A single acidic side chain, a glutamate, stands on a helix among mostly greasy neighbours, and a binder that settles here has to satisfy its charge while covering the oily surface around it. The target is the ribonuclease VapC from Actinomycetota, a member of a family best known as the toxin half of toxin–antitoxin pairs. The binder is a nanobody. Every structure here is a model, and whether a change helps or hurts binding was computed, never checked by experiment.

Target sequence: MARLILDTGVLVAGVRGSGPLGALARTDDVGLPAIAVAEYLAGTLLDADPGRSAAQRAFLDEILQVVPVLDYDEGVAEHHAALLAHTRRSGEACGAHDLIIAATARSADRTIVTTDARAGFGELPGVEVRVVRP
Starting nanobody sequence: QVQLQESGGGSVQPGGSLTLSCAASGYTLGGFPRGWFRQAPGKENEGVAAITFVFGITTYADSVKGRFTISRDNAKDTVYLRMNSLKPEDTAIYYCASGTFSRGVDPPAYYWGQGTQVTVSS

Structure prediction before any mutation:
Amino acid sequence: MARLILDTGVLVAGVRGSGPLGALARTDDVGLPAIAVAEYLAGTLLDADPGRSAAQRAFLDEILQVVPVLDYDEGVAEHHAALLAHTRRSGEACGAHDLIIAATARSADRTIVTTDARAGFGELPGVEVRVVRP
Amino acid sequence: QVQLQESGGGSVQPGGSLTLSCAASGYTLGGFPRGWFRQAPGKENEGVAAITFVFGITTYADSVKGRFTISRDNAKDTVYLRMNSLKPEDTAIYYCASGTFSRGVDPPAYYWGQGTQVTVSS
Repeated sequence: MARLILDTGVLVAGVRGSGPLGALARTDDVGLPAIAVAEYLAGTLLDADPGRSAAQRAFLDEILQVVPVLDYDEGVAEHHAALLAHTRRSGEACGAHDLIIAATARSADRTIVTTDARAGFGELPGVEVRVVRP
Repeated sequence: QVQLQESGGGSVQPGGSLTLSCAASGYTLGGFPRGWFRQAPGKENEGVAAITFVFGITTYADSVKGRFTISRDNAKDTVYLRMNSLKPEDTAIYYCASGTFSRGVDPPAYYWGQGTQVTVSS
């Protein structure tokens, strides 16, 4: 049983009927960073089709009955600060939300699951990444 | 808008089997549970089976437990109802529905199919 944290892409693949989310949640200890929930919900609010928006929300509601949301707290903020300092010193660009996901993962000692092989998570110190097919 | 299309209905003898299919179209994003309801002439609409989107949690009416199996292919946005050991009392129009199925109340079914007839008779 691995301890995992999912990025937003895994949620998006799941609501589209693909990706490993259901299987991982049955076999492993899976969490969602609060920022990924926010990114997903923003997408549902921007969808002009109310039926599709409602279906997207029903998907998340089902997941949250089983999968815990990992909060951004003071402990996460300490890891986030370390990663911000690292990226400034190295000159590496990392998206603001991806850095928050990485900080949450470090704080919780969890491996990030992402559908994006190009994500720069693996270059961040103390961050483990598993890339999965969507 | 989601459109639901049932297929697989027909006539069978008692003890026979049928598999109903429900395909969704109109947009590809799922998320809602999907269910089957049935209505026999002169009777109220009754829930038969339902399945959730992510974890595939199934529920069945007591009258069909052990005989009917609901399953879901999310990539095709299609739900199946395998009906075995059919009885004359299973004769009804079967409707596929998708939407929120709230506990304890009739859910506001968000989308309904047109229905497919299942007739069990000698």

Residues are numbered sequentially along each chain. The glutamate is the target's Glu62. In the starting model, the second binding loop (CDR2) holds it: the binder's Thr52 hydrogen-bonds to it, and so do the backbones of Phe53, Val54 and Phe55. Those last three side chains also cover the target's Phe59, Ile63, Ala25 and Val66. From CDR1, the binder's Phe32 rests on target Ala54, Ala55 and Ala58, and Tyr27 lies against target Arg52. From CDR3, Tyr110 touches target Gly51. This is the first incumbent.

What happens if the first candidate combines Phe32Leu in CDR1 with Tyr110Asp in CDR3? It is predicted to bind worse, so the incumbent stays. Phe32 covered three target alanines, while Leu32 keeps only Ala55, and Asp110 loses Tyr110's contact with Gly51. Tyr27 gains a touch on target Asp49. A likely reason is that the smaller leucine covers less of the greasy helix.

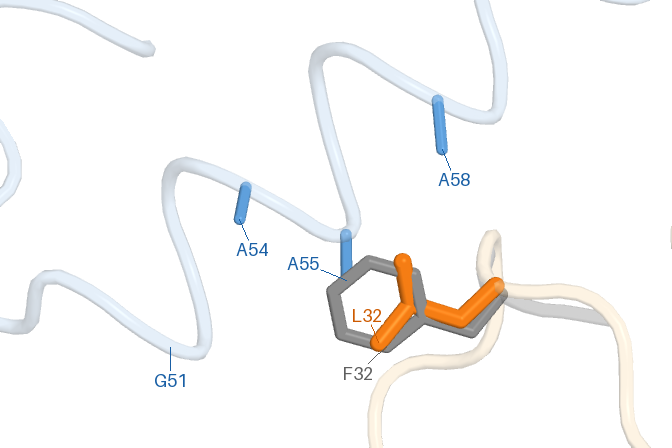
Phe32Leu in close-up, with the old side chain gray, the new one orange, and the target's Gly51, Ala54, Ala55 and Ala58 blue. Only one of the repeated predictions is pictured each time, with dashes for its possible hydrogen bonds; a bond that most other predictions lack is treated as absent in the text.

Could the edge of the site take Tyr27Leu together with Tyr111Asp? The predicted effect is negative, and the incumbent holds. Tyr27 packed on target Arg52, whereas Leu27 only grazes Arg52 and Asp49. Tyr111's faint touch on Gly51 disappears, as does neighbouring Tyr110's firmer one. Leucine lacks the flat aromatic ring that suits an arginine, which may be part of the cost.

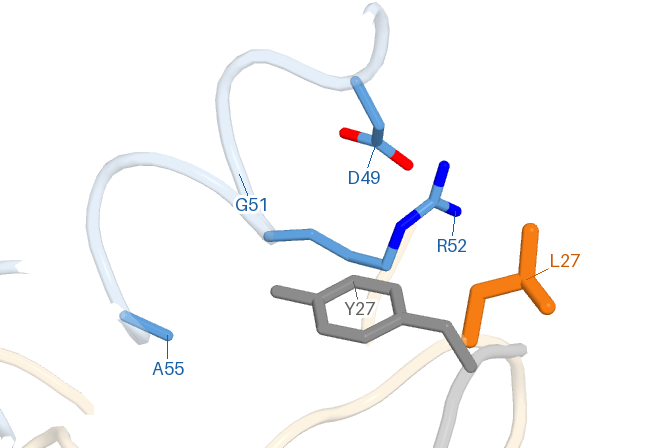
Tyr27Leu beside the target's Asp49, Gly51, Arg52 and Ala55.

Now take three changes at once: Phe32Ile, Thr52Tyr and Tyr110Leu. How does the interface respond? It deteriorates badly in the model, and the incumbent remains. The old residues held the alanine patch, Glu62 and Gly51 respectively, but the new ones have no reliably modelled position, so their contacts cannot be read. Tyrosine keeps a hydroxyl yet is far bulkier than threonine, and may not fit beside Glu62.

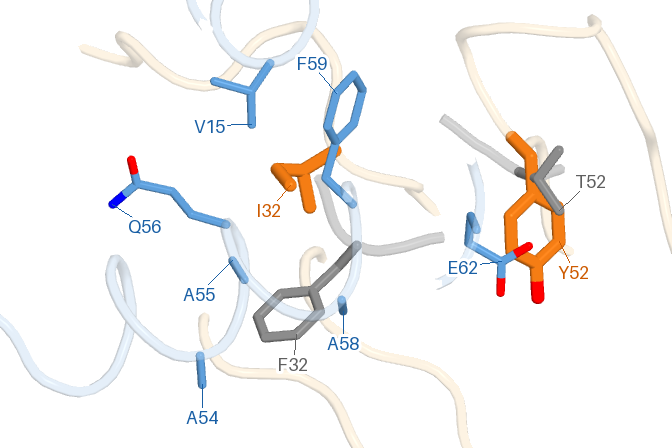
Phe32Ile and Thr52Tyr, with the target's Val15, Ala54, Ala55, Gln56, Ala58, Phe59 and Glu62.

Would Phe53Met in CDR2, with Tyr110Val and Tyr111Met in CDR3, serve as well? Predicted binding is strongly reduced, so nothing is carried forward. Phe53 lay on target Phe59 while its backbone bonded to Glu62, and Tyr110 sat on Gly51. The model cannot place the replacements with confidence. All three changes remove an aromatic ring, a plausible shared weakness, though the candidate cannot say which matters most.

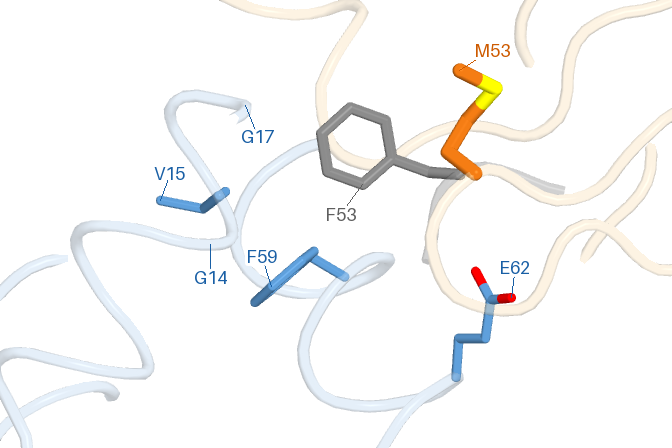
Phe53Met near the target's Gly14, Val15, Gly17, Phe59 and Glu62.

Two neighbouring glycines in CDR1 come close to the target. What do Gly30Leu and Gly31Lys do there? They are predicted to impair binding severely, and the incumbent stays. Gly30 skimmed target Val15, Ala55 and Gln56, and Gly31 skimmed Ala55, Ala58 and Phe59. Neither new side chain gets a dependable placement. Added bulk at position 31, so close to the helix, may crowd the contact.

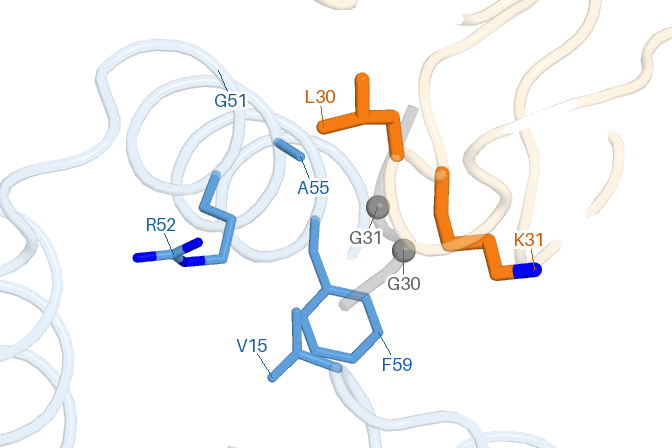
Gly30Leu and Gly31Lys, with the target's Val15, Gly51, Arg52, Ala55 and Phe59.

Suppose position 30 receives a smaller greasy group, Gly30Val, alongside Thr52Arg. Is that any different? The modelled interface again deteriorates by a large margin, leaving the incumbent in place. Thr52's hydrogen bond to Glu62 can no longer be counted on, and neither new residue is placed with confidence. Arginine's charge should attract a glutamate, so its much greater size is the likelier problem at 52.

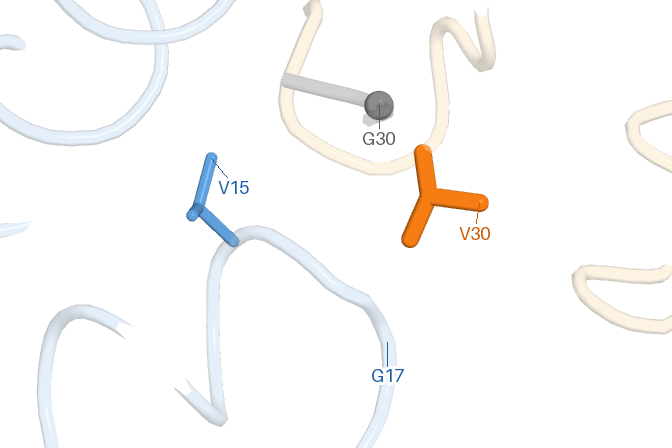
Gly30Val beside the target's Val15 and Gly17.

What if Tyr27 becomes a larger aromatic, Tyr27Trp, paired with Phe32Leu? This candidate is predicted to bind worse, and the incumbent is kept. Trp27 actually gains contacts: a hydrogen bond to target Asp49, and packing on Asp49, Gly51, Arg52 and Ala55. But Leu32 again touches only Ala55, and Tyr110 lets go of Gly51. Perhaps gains at the edge do not repay lost greasy cover at position 32.

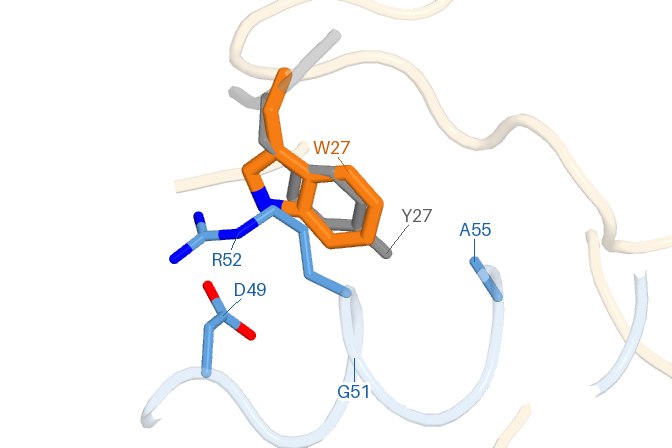
Tyr27Trp with the target's Asp49, Gly51, Arg52 and Ala55.

How does CDR1 fare with Tyr27Gln, Gly30Ile and Phe32Ile together? Very poorly: predicted binding is greatly reduced, and the incumbent stands. The packing of Tyr27 on Arg52 and of Phe32 on the three alanines is not recovered in any trustworthy pose. Two aromatic rings are gone, which probably weakens the grip on this face, though Gly30Ile may contribute too.

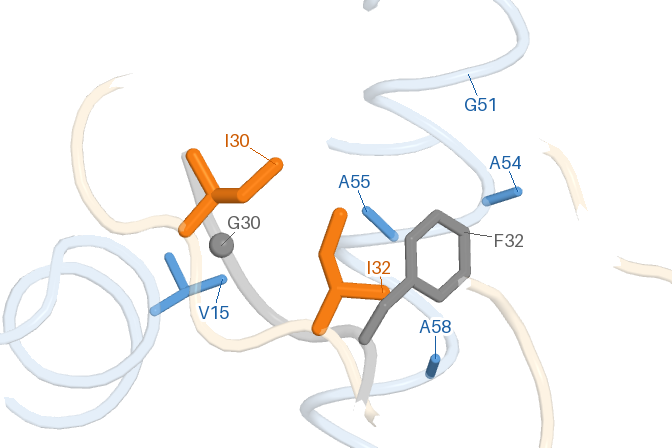
Phe32Ile and Gly30Ile, with the target's Val15, Gly51, Ala54, Ala55 and Ala58.

Can the remaining glycines carry side chains, as in Gly31Asp with Gly56Tyr? The predicted effect is strongly negative, so the incumbent is unchanged. Gly31 lay lightly against target Ala55, Ala58 and Phe59, and Gly56 just met Glu62. The model gives no firm position for either replacement. A charged aspartate facing greasy residues is a poor match, which may explain part of the loss.

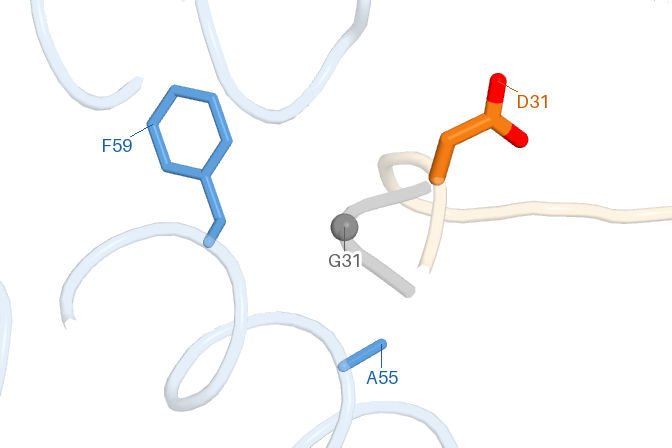
Gly31Asp near the target's Ala55 and Phe59.

Consider next Gly30Arg and Arg34Met in CDR1 with Ile57Phe in CDR2. Is this trio an advantage? It is predicted to improve binding, and it becomes the new incumbent. Arg30 hydrogen-bonds to the backbone of target Arg16, where glycine had no side chain to offer. Phe57 reaches Val66, which Ile57 did not, plausibly because it is larger. Thr52 now also packs on Glu62, while Tyr110 loses Gly51. Residue 34 touches nothing before or after, and the three effects cannot be separated.

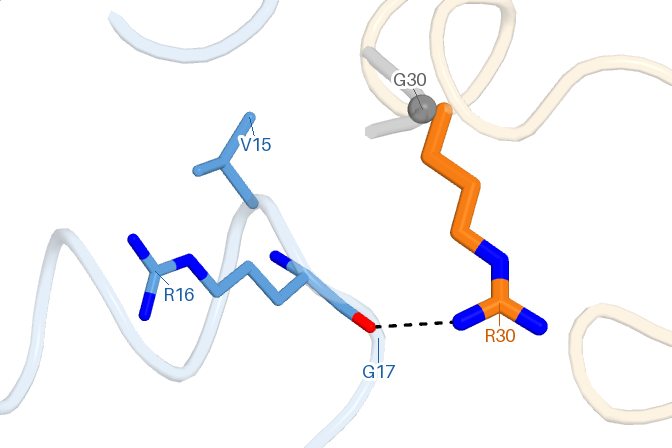
Gly30Arg with the target's Val15, Arg16 and Gly17.

With arginine now at position 30, what do Arg30Phe, Gly31Lys and Gly56Leu bring? Predicted binding is reduced, and the incumbent holds. Phe30 has no steady contact, so the hydrogen bond to Arg16's backbone is lost, as expected of a side chain that cannot form one. Lys31 packs on target Arg16 and Gly17, and Phe57 gains Glu62 and Gln65, but Phe32 lets go of Ala54 and Ala58. Leu56 still only brushes Glu62.

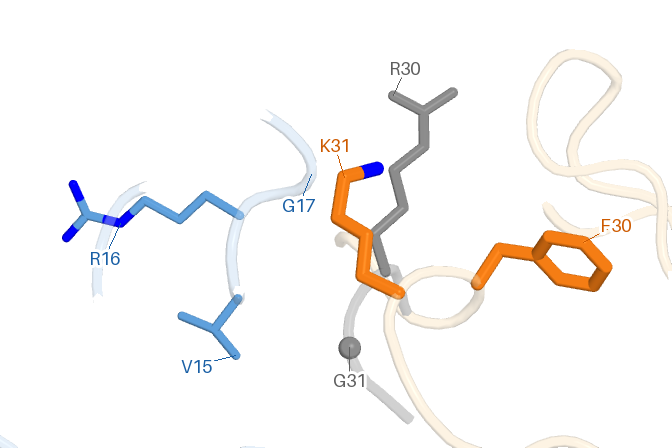
Arg30Phe and Gly31Lys, the old binder laid onto the new pose, with the target's Val15, Arg16 and Gly17.

What follows from Gly31Leu, Thr52Asn and Phe55Asp? The modelled interface deteriorates sharply, and the incumbent remains. Phe55 had been buried against target Ala25, Glu62, Ile63 and Val66, while Thr52 bonded to and packed on Glu62. None of the new residues is confidently positioned. Asp55 would place a negative charge among greasy residues and near the like-charged Glu62, a probable contributor.

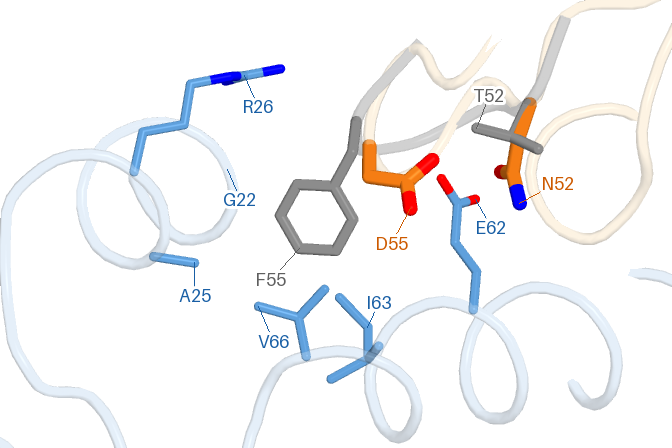
Phe55Asp and Thr52Asn, laid onto the earlier design's pose, with the target's Gly22, Ala25, Arg26, Glu62, Ile63 and Val66.

If Phe32Trp and Phe57Tyr swap aromatic for aromatic, does the site notice? The candidate is predicted to bind far worse, so both changes are dropped. Yet Trp32 packs on the same three alanines as Phe32, and the only visible loss is that Tyr57 merely grazes Val66. The contacts do not account for so large a drop.

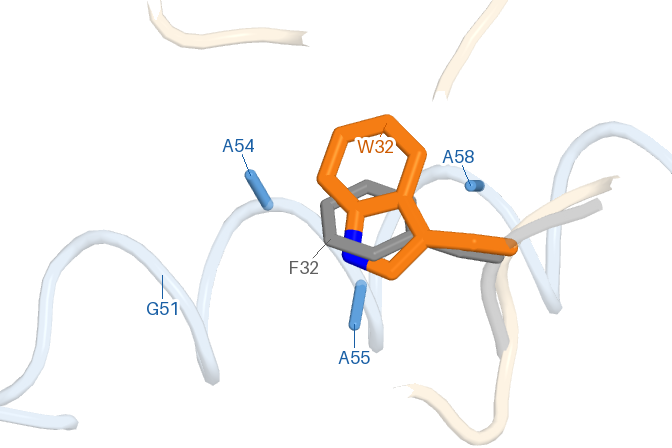
Phe32Trp beside the target's Gly51, Ala54, Ala55 and Ala58.

How much do a shorter side chain and an added hydroxyl matter, in Arg30Ser with Phe32Tyr? Enough that they are predicted to impair binding, and the incumbent stays. Ser30 still packs on target Arg16 but loses the hydrogen bond to its backbone, and Tyr32 keeps only Ala55. New contacts from Pro33, Phe55 and Phe57 do not compensate. Tyrosine's polar hydroxyl may suit the alanine patch less well than plain phenylalanine.

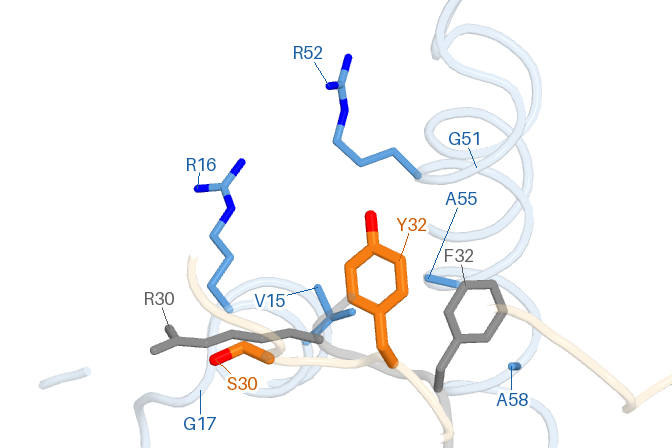
Phe32Tyr and Arg30Ser, with the target's Val15, Arg16, Gly17, Gly51, Arg52, Ala55 and Ala58.

What does trimming CDR2 with Val54Ala do, alongside Arg103Leu in CDR3? Predicted binding is improved, and this candidate becomes the incumbent. Ala54 gives up Ile63 and a backbone hydrogen bond to target Arg26, but keeps Phe59 and its backbone bond to Glu62. Around it, Phe53 gains Val15, Phe55 gains Leu21, and Tyr110 regains Gly51. The smaller side chain may let its neighbours settle closer. Residue 103 has no steady contact either way, so its share is unknown.

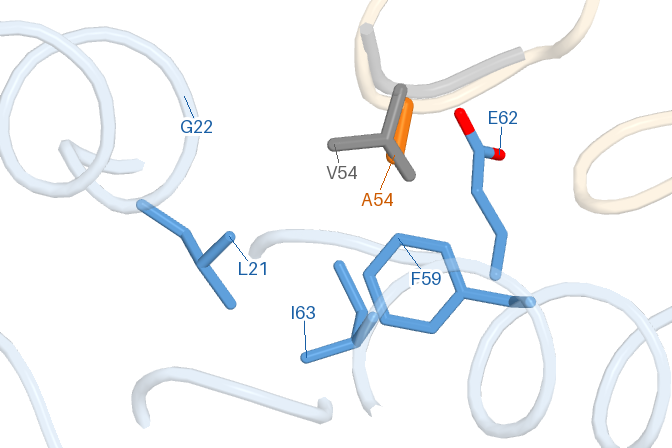
Val54Ala with the target's Leu21, Gly22, Phe59, Glu62 and Ile63.

Next come Thr52Val and Phe53Trp: does the centre of CDR2 accept them? Predicted binding falls heavily, and the incumbent is retained. Thr52 bonded to Glu62, and Phe53 packed on Val15 and Phe59, but neither substitute is placed reliably. Valine is close to threonine in size but has no hydroxyl, so it cannot replace that hydrogen bond, a likely part of the loss.

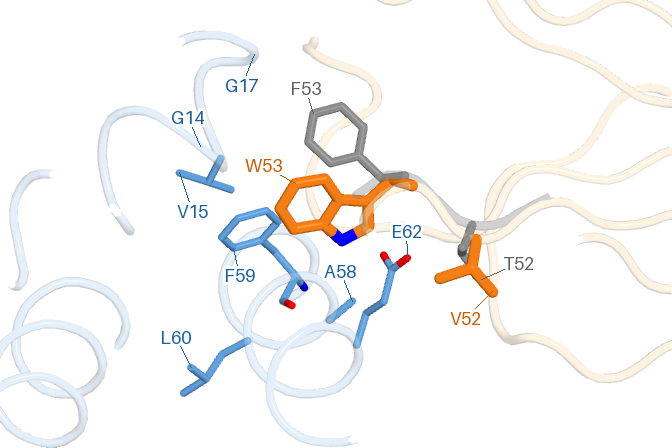
Phe53Trp and Thr52Val, laid onto the earlier design's pose, with the target's Gly14, Val15, Gly17, Ala58, Phe59, Leu60 and Glu62.

Would filling position 54 with a large ring, Ala54Tyr, plus Tyr111Phe, be worthwhile? The predicted effect is strongly negative, and the incumbent stays. Tyr54 looks rich in contacts: it packs on target Gly14, Leu21, Gly22, Phe59 and Ile63, and hydrogen-bonds to Gly22's backbone. Meanwhile Arg30 loses its bond to Arg16's backbone, Phe53 loses Val15, and Phe55 loses Leu21. The bulk probably displaces its neighbours.

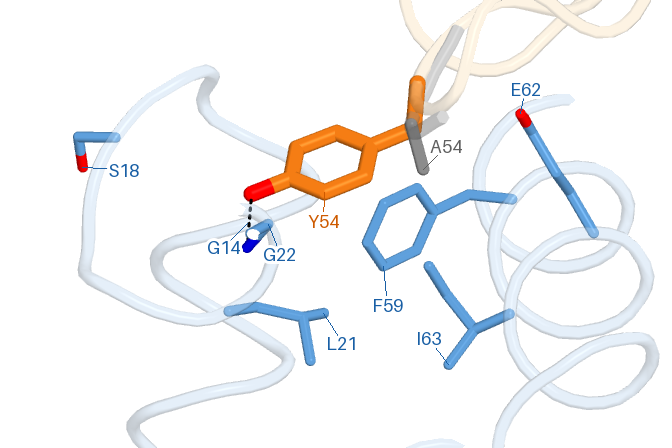
Ala54Tyr with the target's Gly14, Ser18, Leu21, Gly22, Phe59, Glu62 and Ile63.

Finally, what can Val105Leu and Ala109Pro do in CDR3, where neither residue steadily touches the target? The modelled interface improves, and the pair is carried forward. Neither new residue makes a steady contact, so the contacts offer no explanation.

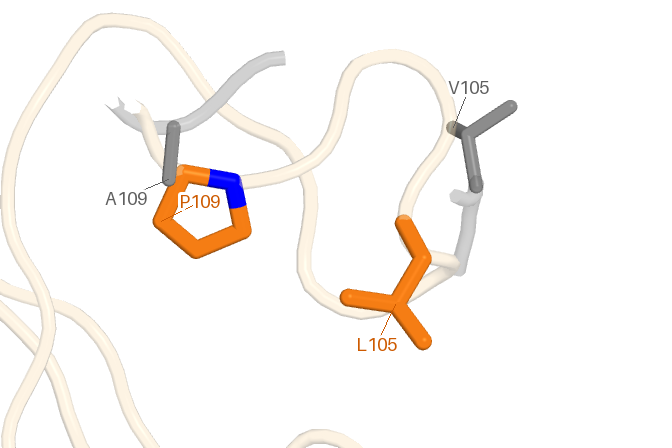
Val105Leu and Ala109Pro, with no target residue close enough to be drawn.

That candidate is the overall best, with a large predicted improvement over the starting nanobody. It carries Gly30Arg, Arg34Met, Val54Ala, Ile57Phe, Arg103Leu, Val105Leu and Ala109Pro.

Final sequence: QVQLQESGGGSVQPGGSLTLSCAASGYTLRGFPMGWFRQAPGKENEGVAAITFAFGFTTYADSVKGRFTISRDNAKDTVYLRMNSLKPEDTAIYYCASGTFSLGLDPPPYYWGQGTQVTVSS

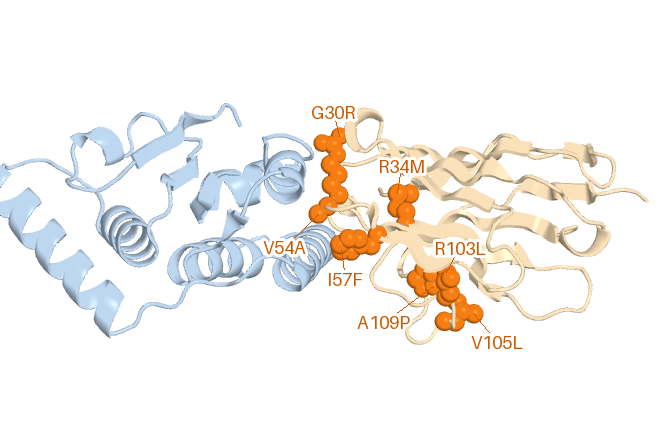
The whole final complex, target pale blue and binder pale orange, with the side chains that differ from the start as orange spheres.

What, then, does this target seem to want? The predictions favor a CDR2 that holds Glu62 through its backbone and through a small, hydroxyl-bearing Thr52; tyrosine, arginine, asparagine and valine there all came in candidates that fared far worse. Beside it, they favor phenylalanine at 53 and 55 to cover the greasy surface from Val15 and Leu21 to Val66, a small alanine at 54, and phenylalanine at 57. In CDR1, they favor phenylalanine at 32 against the alanines, tyrosine at 27 near Arg52, and arginine at 30 to bond with Arg16's backbone.

The predictions speak against a charge at 55, bulk at 54, and side chains in place of Gly31 or Gly56. They also warn against counting contacts, since Trp27 and Tyr54 both gained them in candidates that lost. CDR3 is less clear: losing the tyrosines at 110 or 111 always coincided with a poorer prediction, yet Gly51 contact came and went among the winners. Every candidate combined changes, so each of these preferences is a lead to test alone, not a settled rule.